Scientist: A tyrosine stands out from a helix at this site, with a leucine and a glycine nearby. The target is an ATP-binding protein, and the binder is a nanobody, numbered sequentially along its chain.

Target: MAERAAPVERQFGDMRVPVLVVTAGLPGSGKSTIAGIVAARLGAAVISVDPIEAAILRAGIDDDQPTGLAAYLVAETMSEHVLLAGHSVIVDAVNAVEPARLQWKALAERCGVKLRVIETVCSDEELHGERLSHRTGVIAAYAVEQSIEDYAEWTGSCASLPRVTLDTSRPLGENVNAAHAFLEG

Starting nanobody: QVQLVESGGGLVQAGGSLRLSCAASGRTDILMAQGWFRQAPGKEREIVGAIDLFLGRTYYADSVRGRVTISRDYAQNTVYLQMNSLKPEDTAVYYCAAATVSFGPRIIDAEYYDYWGQGTQVTVSS

Predicted complex (target, then binder):
């Protein structure tokens, strides 16, 4: 009994080059779901900031230390190693404001790879609220709650970064197709 | 090395709104957190809210939660405090502060702040 999905073929016009993909969006906006599906298509590593911060806190490094910044720096270091080894990576992070977003621009430039931003939003407020209450029991509630209102518009140096915005209140298949088309272009 | 200047204070009726601004100058590239504190006559200085400048995470005192919002204009190096549904109890001198390290939720504690503005008066009439 054989059960195997046909591989999704990328069109190759030249040498394969790794890509840096980063997510952006509020907690509960569907970033991780999209990241996982995209990673499977690309054969990319997934590096999620929230589990890194959770591990730092579990190690006993607590609220008198900059654990959020530390998690982003660890994710950057891990991503650099993956990219320099010739593999694509998806960084799963909120990327709420320009300093965090510029971190990935700098990394892509340093590694000589393309940067692609996949932004997720959830326009259905009731659905978004349901997703958040489920997540509150897993992640520190204050961090999740306090990120909801802090998401900045994409202006300044980051406005020109290649970015697609996916509304995860819409059908998953539609969003997956848009993400794949964006990454191929 | 960093100078903070508050503005936007004034007299407002209860139920009204006010937006305070804190413009930072000097070596603003080293700042990792900014906060707003207030001190009413005869009371201790207390947190209103704070922002982690790298992550954009915000933290608010329970007494103002839902009524205030902190935001940042990174191009102008300015942090704002939008205050809505103001009450007479909100009458105070409001101070902007900045720190070179963000300590997560502890950025609500004044002891972690290295730079302070001169303060701006907010008066809420009944």
């Amino acid at each position: 009994m054989a059960e195997r999905a046909a591989p999704v073929e990328r069109q190759f016009g030249d040498m394969r080059v790794p890509v840096l993909v980063v997510t952006a969006g509020l907690p509960g906006s569907g970033k991780s779901t999209i990241a996982g599906i995209v990673a499977a298509r690309l054969g990319a590593a997934v590096i999620s900031v929230d589990p890194i911060e959770a591990a730092i806190l579990r190690a006993g490094i607590d609220d008198d230390q900059p654990t959020g910044l530390a998690a982003y720096l660890v994710a950057e270091t891990m991503s650099e190693h993956v990219l320099l080894a010739g593999h694509s990576v998806i960084v799963d992070a909120v990327n709420a404001v320009e300093p965090a977003r510029l971190q990935w621009k700098a990394l892509a430039e340093r590694c000589g790879v393309k940067l692609r931003v996949i932004e997720t939003v959830c326009s259905d407020e009731e659905l978004h609220g349901e997703r958040l209450s489920h997540r509150t029991g897993v992640i520190a509630a204050y961090a999740v709650e306090q990120s909801i209102e802090d998401y900045a518009e994409w202006t300044g140096s980051c406005a020109s970064l290649p970015r697609v915005t996916l509304d995860t209140s819409r059908p998953l298949g539609e969003n997956v197709n848009a993400a794949h088309a964006f990454l191929e272009g | 090395q960093v100078q903070l200047v508050e503005s936007g204070g004034g007299l407002v009726q209860a139920g009204g709104s006010l937006r305070l601004s804190c413009a930072a100058s000097g070596r603003t590239d080293i700042l990792m957190a900014q906060g707003w504190f207030r001190q009413a006559p005869g009371k201790e200085r207390e947190i209103v809210g704070a922002i982690d400048l790298f992550l954009g995470r915000t933290y608010y005192a329970d007494s103002v939660r839902g009524r205030v919002t902190i935001s940042r204009d990174y191009a102008q190096n300015t942090v704002y405090l939008q205050m809505n549904s103001l009450k007479p109890e909100d009458t105070a001198v409001y101070y902007c502060a900045a720190a070179t390290v963000s300590f997560g939720p502890r950025i609500i504690d004044a002891e972690y702040y290295d730079y302070w503005g001169q303060g701006t008066q907010v008066t809420v009439s009944s």

Colleague: That tyrosine is the target's Y72. The binder's CDR2 covers it, G68 and L69, while CDR3 meets an acidic target loop running from D62 to P66. Every structure and binding outcome here is computed, not measured.

Scientist: Is binding lower or higher after G56D, in CDR2?

Colleague: Lower, by prediction. The binder's G56 only grazes the target's V97 and D150, and the variant has no reliable docked position. Aspartate may be crowded there, or repelled by D150.

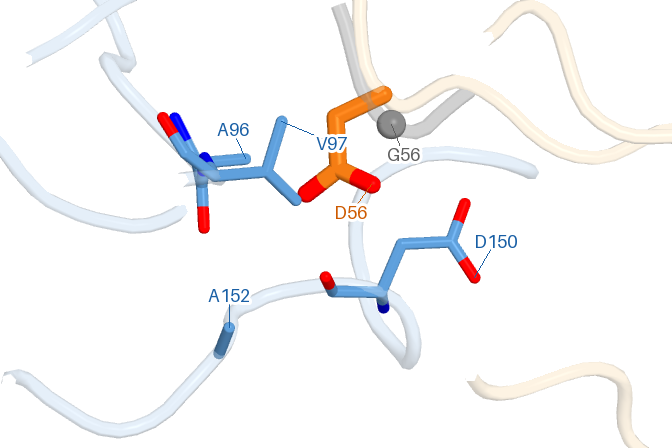
G56D overlaid on the earlier pose near target V97 and D150, with the old side chain gray, the new one orange and target residues blue. Throughout, dashed lines are the polar contacts of just the one model drawn; some don't hold up in repeat predictions, and the text doesn't count them.

Scientist: Is complex formation favoured or disfavoured by G56K/R57N/T58P, all in CDR2?

Colleague: Disfavoured in the model. The binder's R57 forms a salt bridge with target E53, and its T58 hydrogen-bonds to target Q146 and D150. Asparagine lacks the charge and proline the hydrogen-bond donors, but with no dependable pose, the blame stays shared.

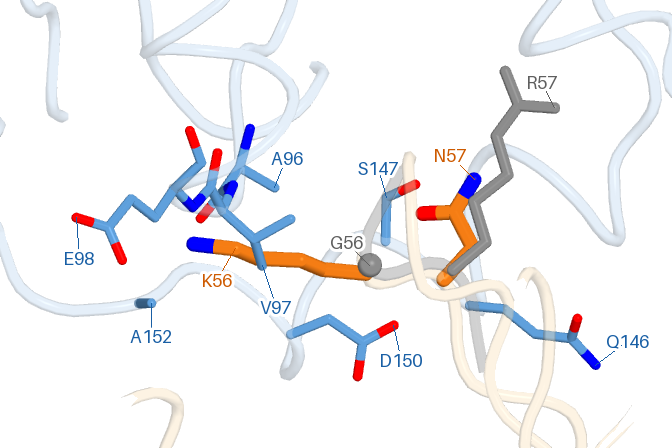
G56K and R57N overlaid on the earlier pose near target V97, Q146 and D150.

Scientist: Rank M32I, in CDR1, against the best design so far.

Colleague: Their predicted binding looks equivalent. Methionine only brushes target L69, and isoleucine makes no lasting contact. In CDR3, G104 gains a backbone hydrogen bond to target Q65 while P105 leaves target D63. We keep the starting design.

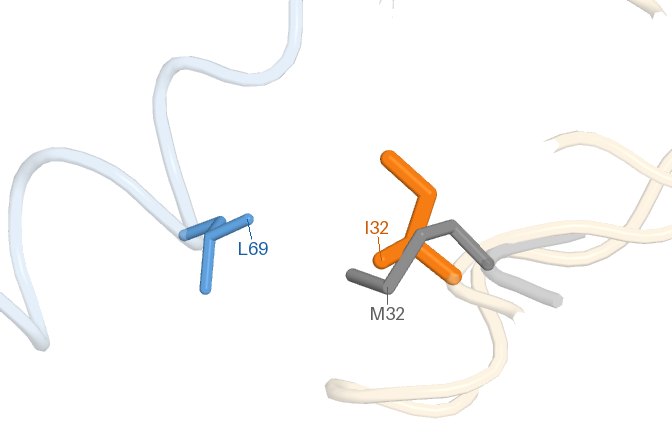
M32I beside target L69.

Scientist: Claim: F54I/S102G makes a better binder. Agree or disagree?

Colleague: Disagree; it is predicted to bind worse. F54, in CDR2, rests against the target's L69, Y72, P99 and A100, while S102, in CDR3, skims its P66. The variant has no trustworthy pose. Isoleucine's early branch might fit that hydrophobic patch poorly, or glycine might loosen CDR3.

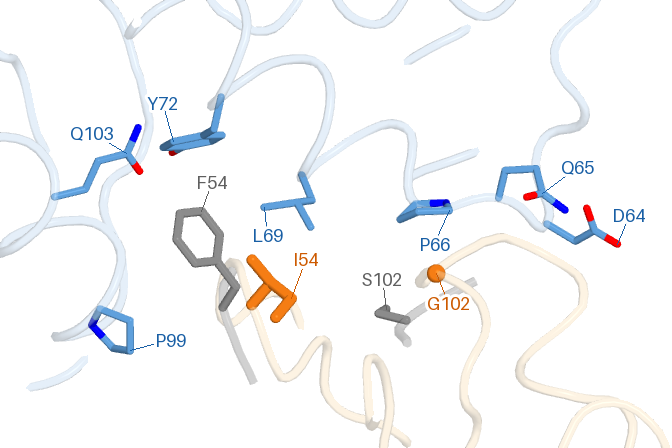
F54I and S102G with target P66, L69, Y72 and P99.

Scientist: If the binder acquires I108S, in CDR3, which way would binding move?

Colleague: Upward, by prediction, so this becomes the best design so far. Neither side chain touches the target consistently here, so the contacts don't explain the gain.

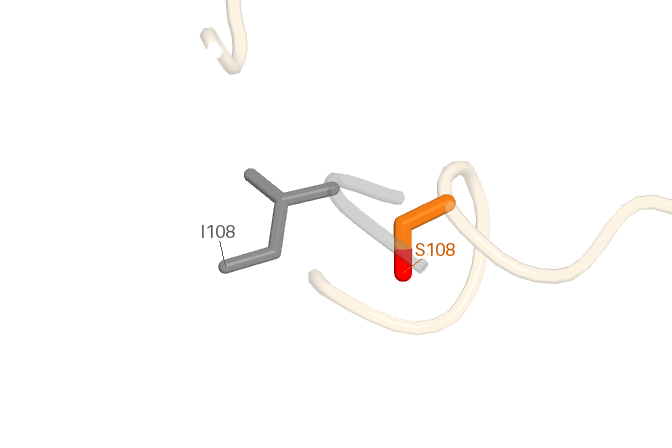
I108S, with no target residue close enough to draw.

Scientist: If we swap in D52E/V101P/S102R, does the binder hold on any differently?

Colleague: Yes, it is predicted to hold on better, and all three carry forward. Positions 52, in CDR2, and 101, in CDR3, make no steady contact before or after. Arginine at 102 brushes target P66, as serine did. The G104 bond to target Q65 appears, but it also came with M32I without benefit, so the cause is unclear.

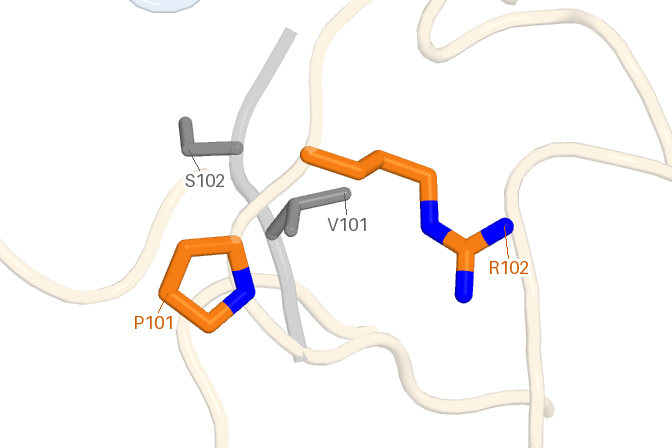
S102R and V101P, with the old binder overlaid on the new pose and no target residue close enough to draw.

Scientist: Does F54L/Y112D lower or raise binding?

Colleague: It raises predicted binding greatly, and both stay. Leucine keeps phenylalanine's contacts with target L69, P99, A100 and Q103, gives up Y72 here, and adds a backbone-to-backbone hydrogen bond with A100. A smaller hydrophobic side chain may let CDR2 settle closer. The binder's E52 now reaches L69, and CDR3's contacts shift. Position 112, in CDR3, stays off the target, though it could contribute indirectly.

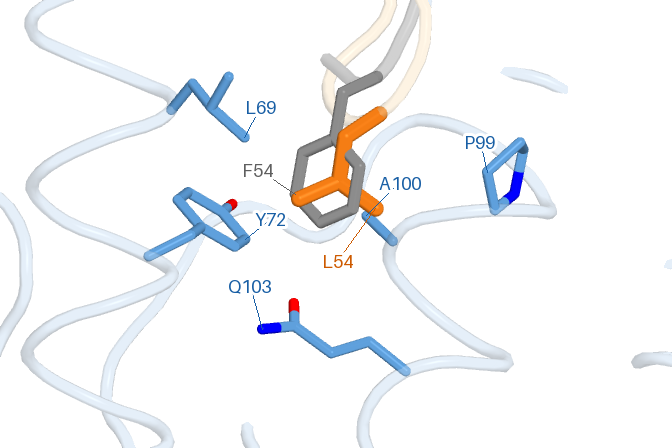
F54L among target L69, Y72, P99, A100 and Q103.

Scientist: Does M32I/P105L favour or disfavour the complex?

Colleague: Neither; predicted formation is unaffected, and we leave both out. Isoleucine lies against target L69 as methionine now does, and leucine takes over proline's contact with target P66. These look like equivalent hydrophobic exchanges.

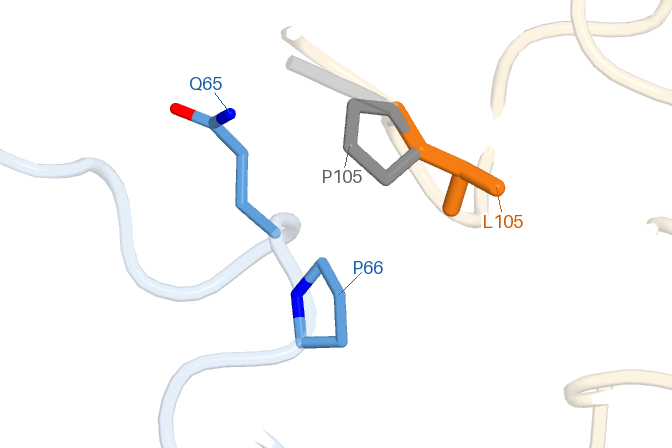
P105L beside target Q65 and P66.

Scientist: Which binds more strongly, R57Q/Y59H/R106Y or the best design so far?

Colleague: The best design so far, by a wide predicted margin. The binder's R57 pairs with target E53, and R106, in CDR3, now pairs with target D62 and D64. Y59, in CDR2, only skirts that acidic loop. The variant cannot be placed confidently, plausibly because both positive charges are gone.

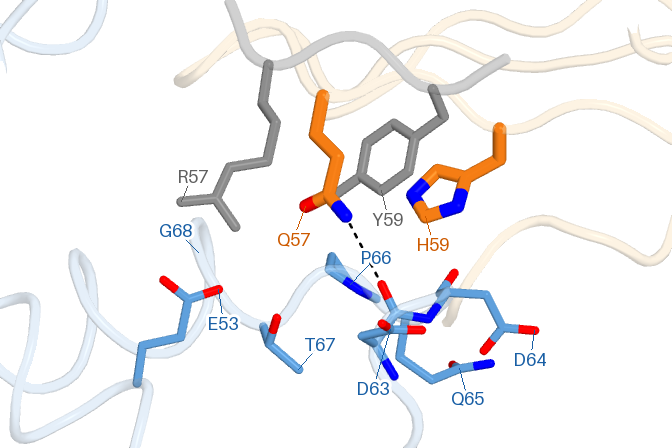
R57Q and Y59H near target E53, D63, D64 and Q65.

Scientist: Suppose I claim R57Y/T58Q/Y59T binds better.

Colleague: I disagree; the prediction is far worse, with no convincing pose. Tyrosine cannot reproduce R57's salt bridge to target E53. The binder's T58, whose backbone bonds to target Q146, and the lightly engaged Y59 also change, so the lost charge is only a suspect.

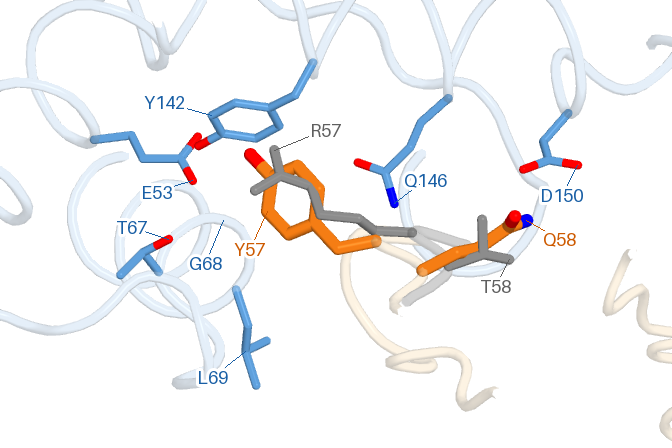
R57Y and T58Q overlaid on the earlier pose near target E53, Y142 and Q146.

Scientist: Where would L53A/R57Y/I107T take binding?

Colleague: Sharply downward in the model, again without a settled pose. The binder's L53, in CDR2, hardly touches target P99, while I107, in CDR3, leans on target D64 and bonds to its backbone. Either mutation could matter, but the recurring loss of R57 suggests that its charge counts.

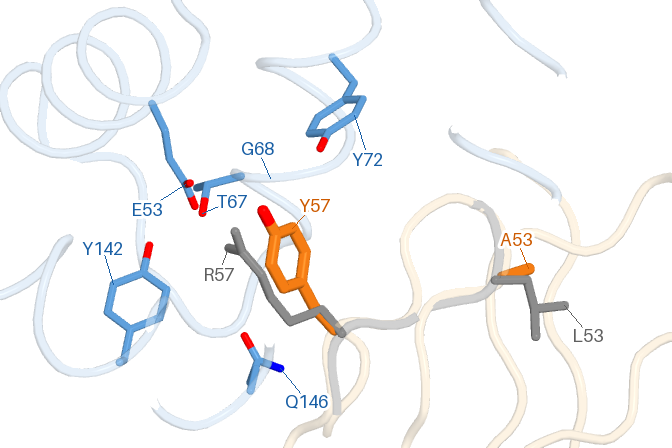
R57Y and L53A overlaid on the earlier pose near target E53, Y72 and Q146.

Scientist: Does L55F alone change the binder's hold?

Colleague: Yes, it is predicted to lose hold badly. L55, in CDR2, sits against the target's G68 and Y72, and the phenylalanine variant finds no reliable placement. Glycine lets a partner come close to the helix, and an aromatic ring is probably too bulky for that fit.

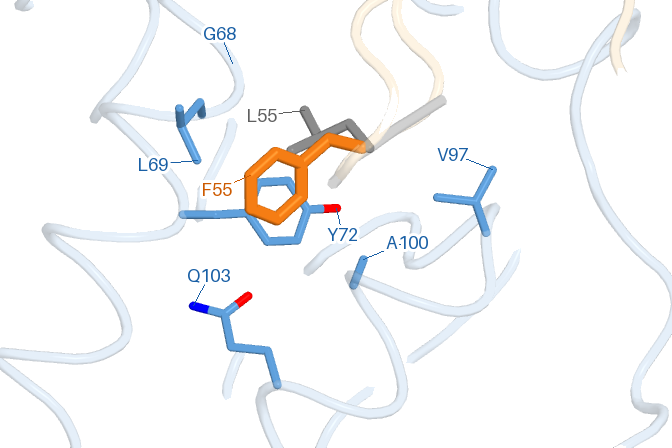
L55F near target G68, L69 and Y72.

Scientist: Is binding lower or higher with M32L/R106Y/S108D?

Colleague: Lower, as modelled. Leucine at 32 keeps the contact with target L69. Tyrosine at 106 gives up the salt bridges to target D62 and D64 and merely grazes Q65. S108, by now hydrogen-bonded to D64, becomes an aspartate that bonds to Q65 instead, and I107 loses its backbone bond to D64. Making CDR3 more negative probably suits this acidic loop poorly.

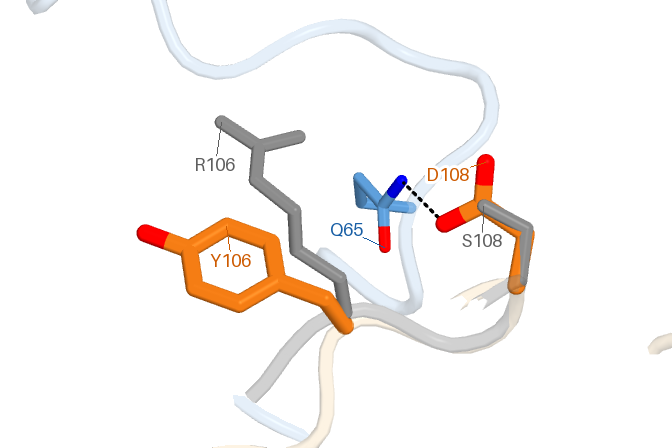
R106Y and S108D near target Q65, with the old binder overlaid on the new pose.

Scientist: Is complex formation favoured or disfavoured by M32I/L55T/P105L?

Colleague: Favoured, by prediction, and all three are kept. M32I/P105L made no difference on this same background, which points to L55T. Threonine keeps leucine's contacts with target G68 and Y72, while the binder's E52 gains contact with target P66 and G68 and a hydrogen bond to L69's backbone. The smaller side chain may allow a closer approach, consistent with phenylalanine's result.

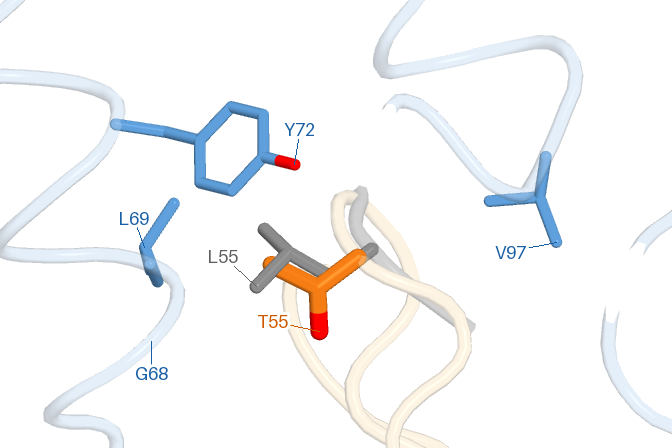
L55T near target G68, L69 and Y72.

Scientist: How does A33V/T100G rank against the best design so far?

Colleague: About level in predicted binding, so neither is adopted. Position 33, in CDR1, and position 100, in CDR3, have no persistent target contact either way. The binder's I107 adds packing against target D64 and Q65, without evident benefit.

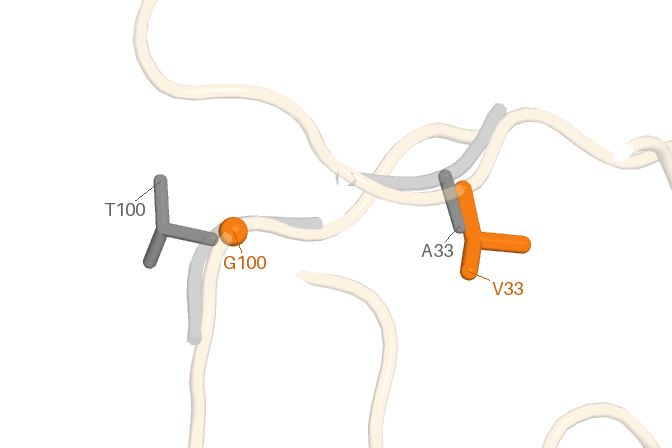
A33V and T100G, with no target residue close enough to draw.

Scientist: Claim: L54F/G56S/G104V is a better binder. Do you agree?

Colleague: No, it is predicted to bind far worse. Phenylalanine covers the same patch as leucine but lacks the backbone bond to target A100, and the binder's S108 loses its bonds to target D64. Positions 56 and 104 remain marginal contacts, though replacing glycines could strain either loop. This fits a preference for leucine at 54 without isolating it.

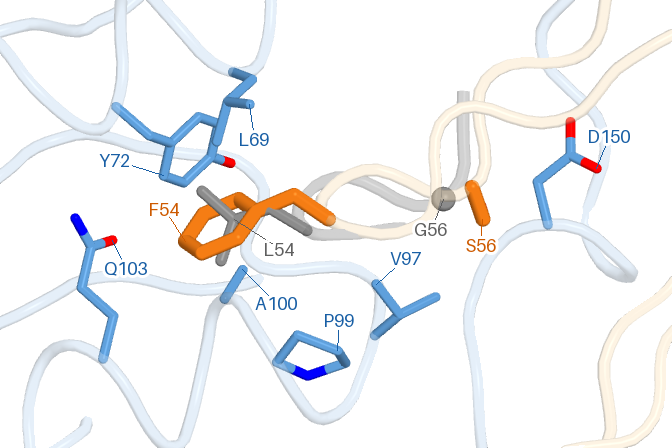
L54F and G56S near target L69, Y72, V97, A100 and D150.

Scientist: So which design is best overall?

Colleague: The one combining M32I/D52E/F54L/L55T/V101P/S102R/P105L/I108S/Y112D. It is predicted to bind far better than the start, with a confidently modelled interface.

Final nanobody: QVQLVESGGGLVQAGGSLRLSCAASGRTDILIAQGWFRQAPGKEREIVGAIELLTGRTYYADSVRGRVTISRDYAQNTVYLQMNSLKPEDTAVYYCAAATPRFGLRISDAEDYDYWGQGTQVTVSS

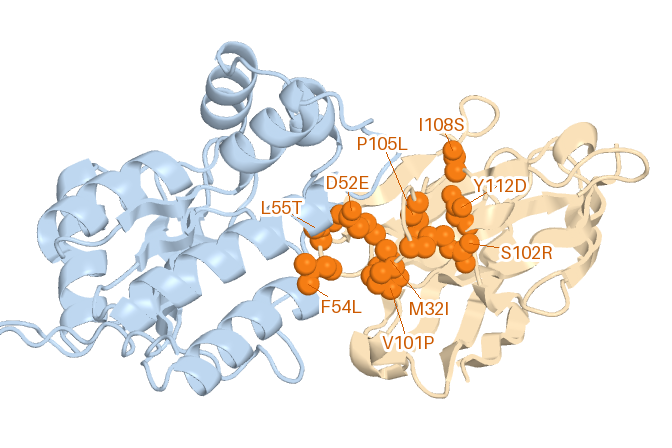
The final complex, with the target pale blue, the binder pale orange and side chains that differ from the start as orange spheres.

Scientist: What does this target want from a binder?

Colleague: The predictions favour a close-fitting CDR2. That means leucine at 54 on the target's L69, Y72, P99, A100 and Q103, a small residue such as threonine at 55 against G68 and Y72, and glutamate at 52 reaching L69's backbone. The binder's framework Y74 covers target V97 to P99, while positions 32 and 105 accept alternative hydrophobic side chains.

For the target's acidic residues, they favour arginine at 57 facing E53, arginine at 106 facing D62, and hydrogen bonds to D64 from the backbone of 107 and from serine at 108. They argue against a bulky ring at 55, aspartate at 56 and, less certainly because other mutations came along, phenylalanine or isoleucine at 54, other replacements for G56, aspartate at 108 and the loss of either arginine.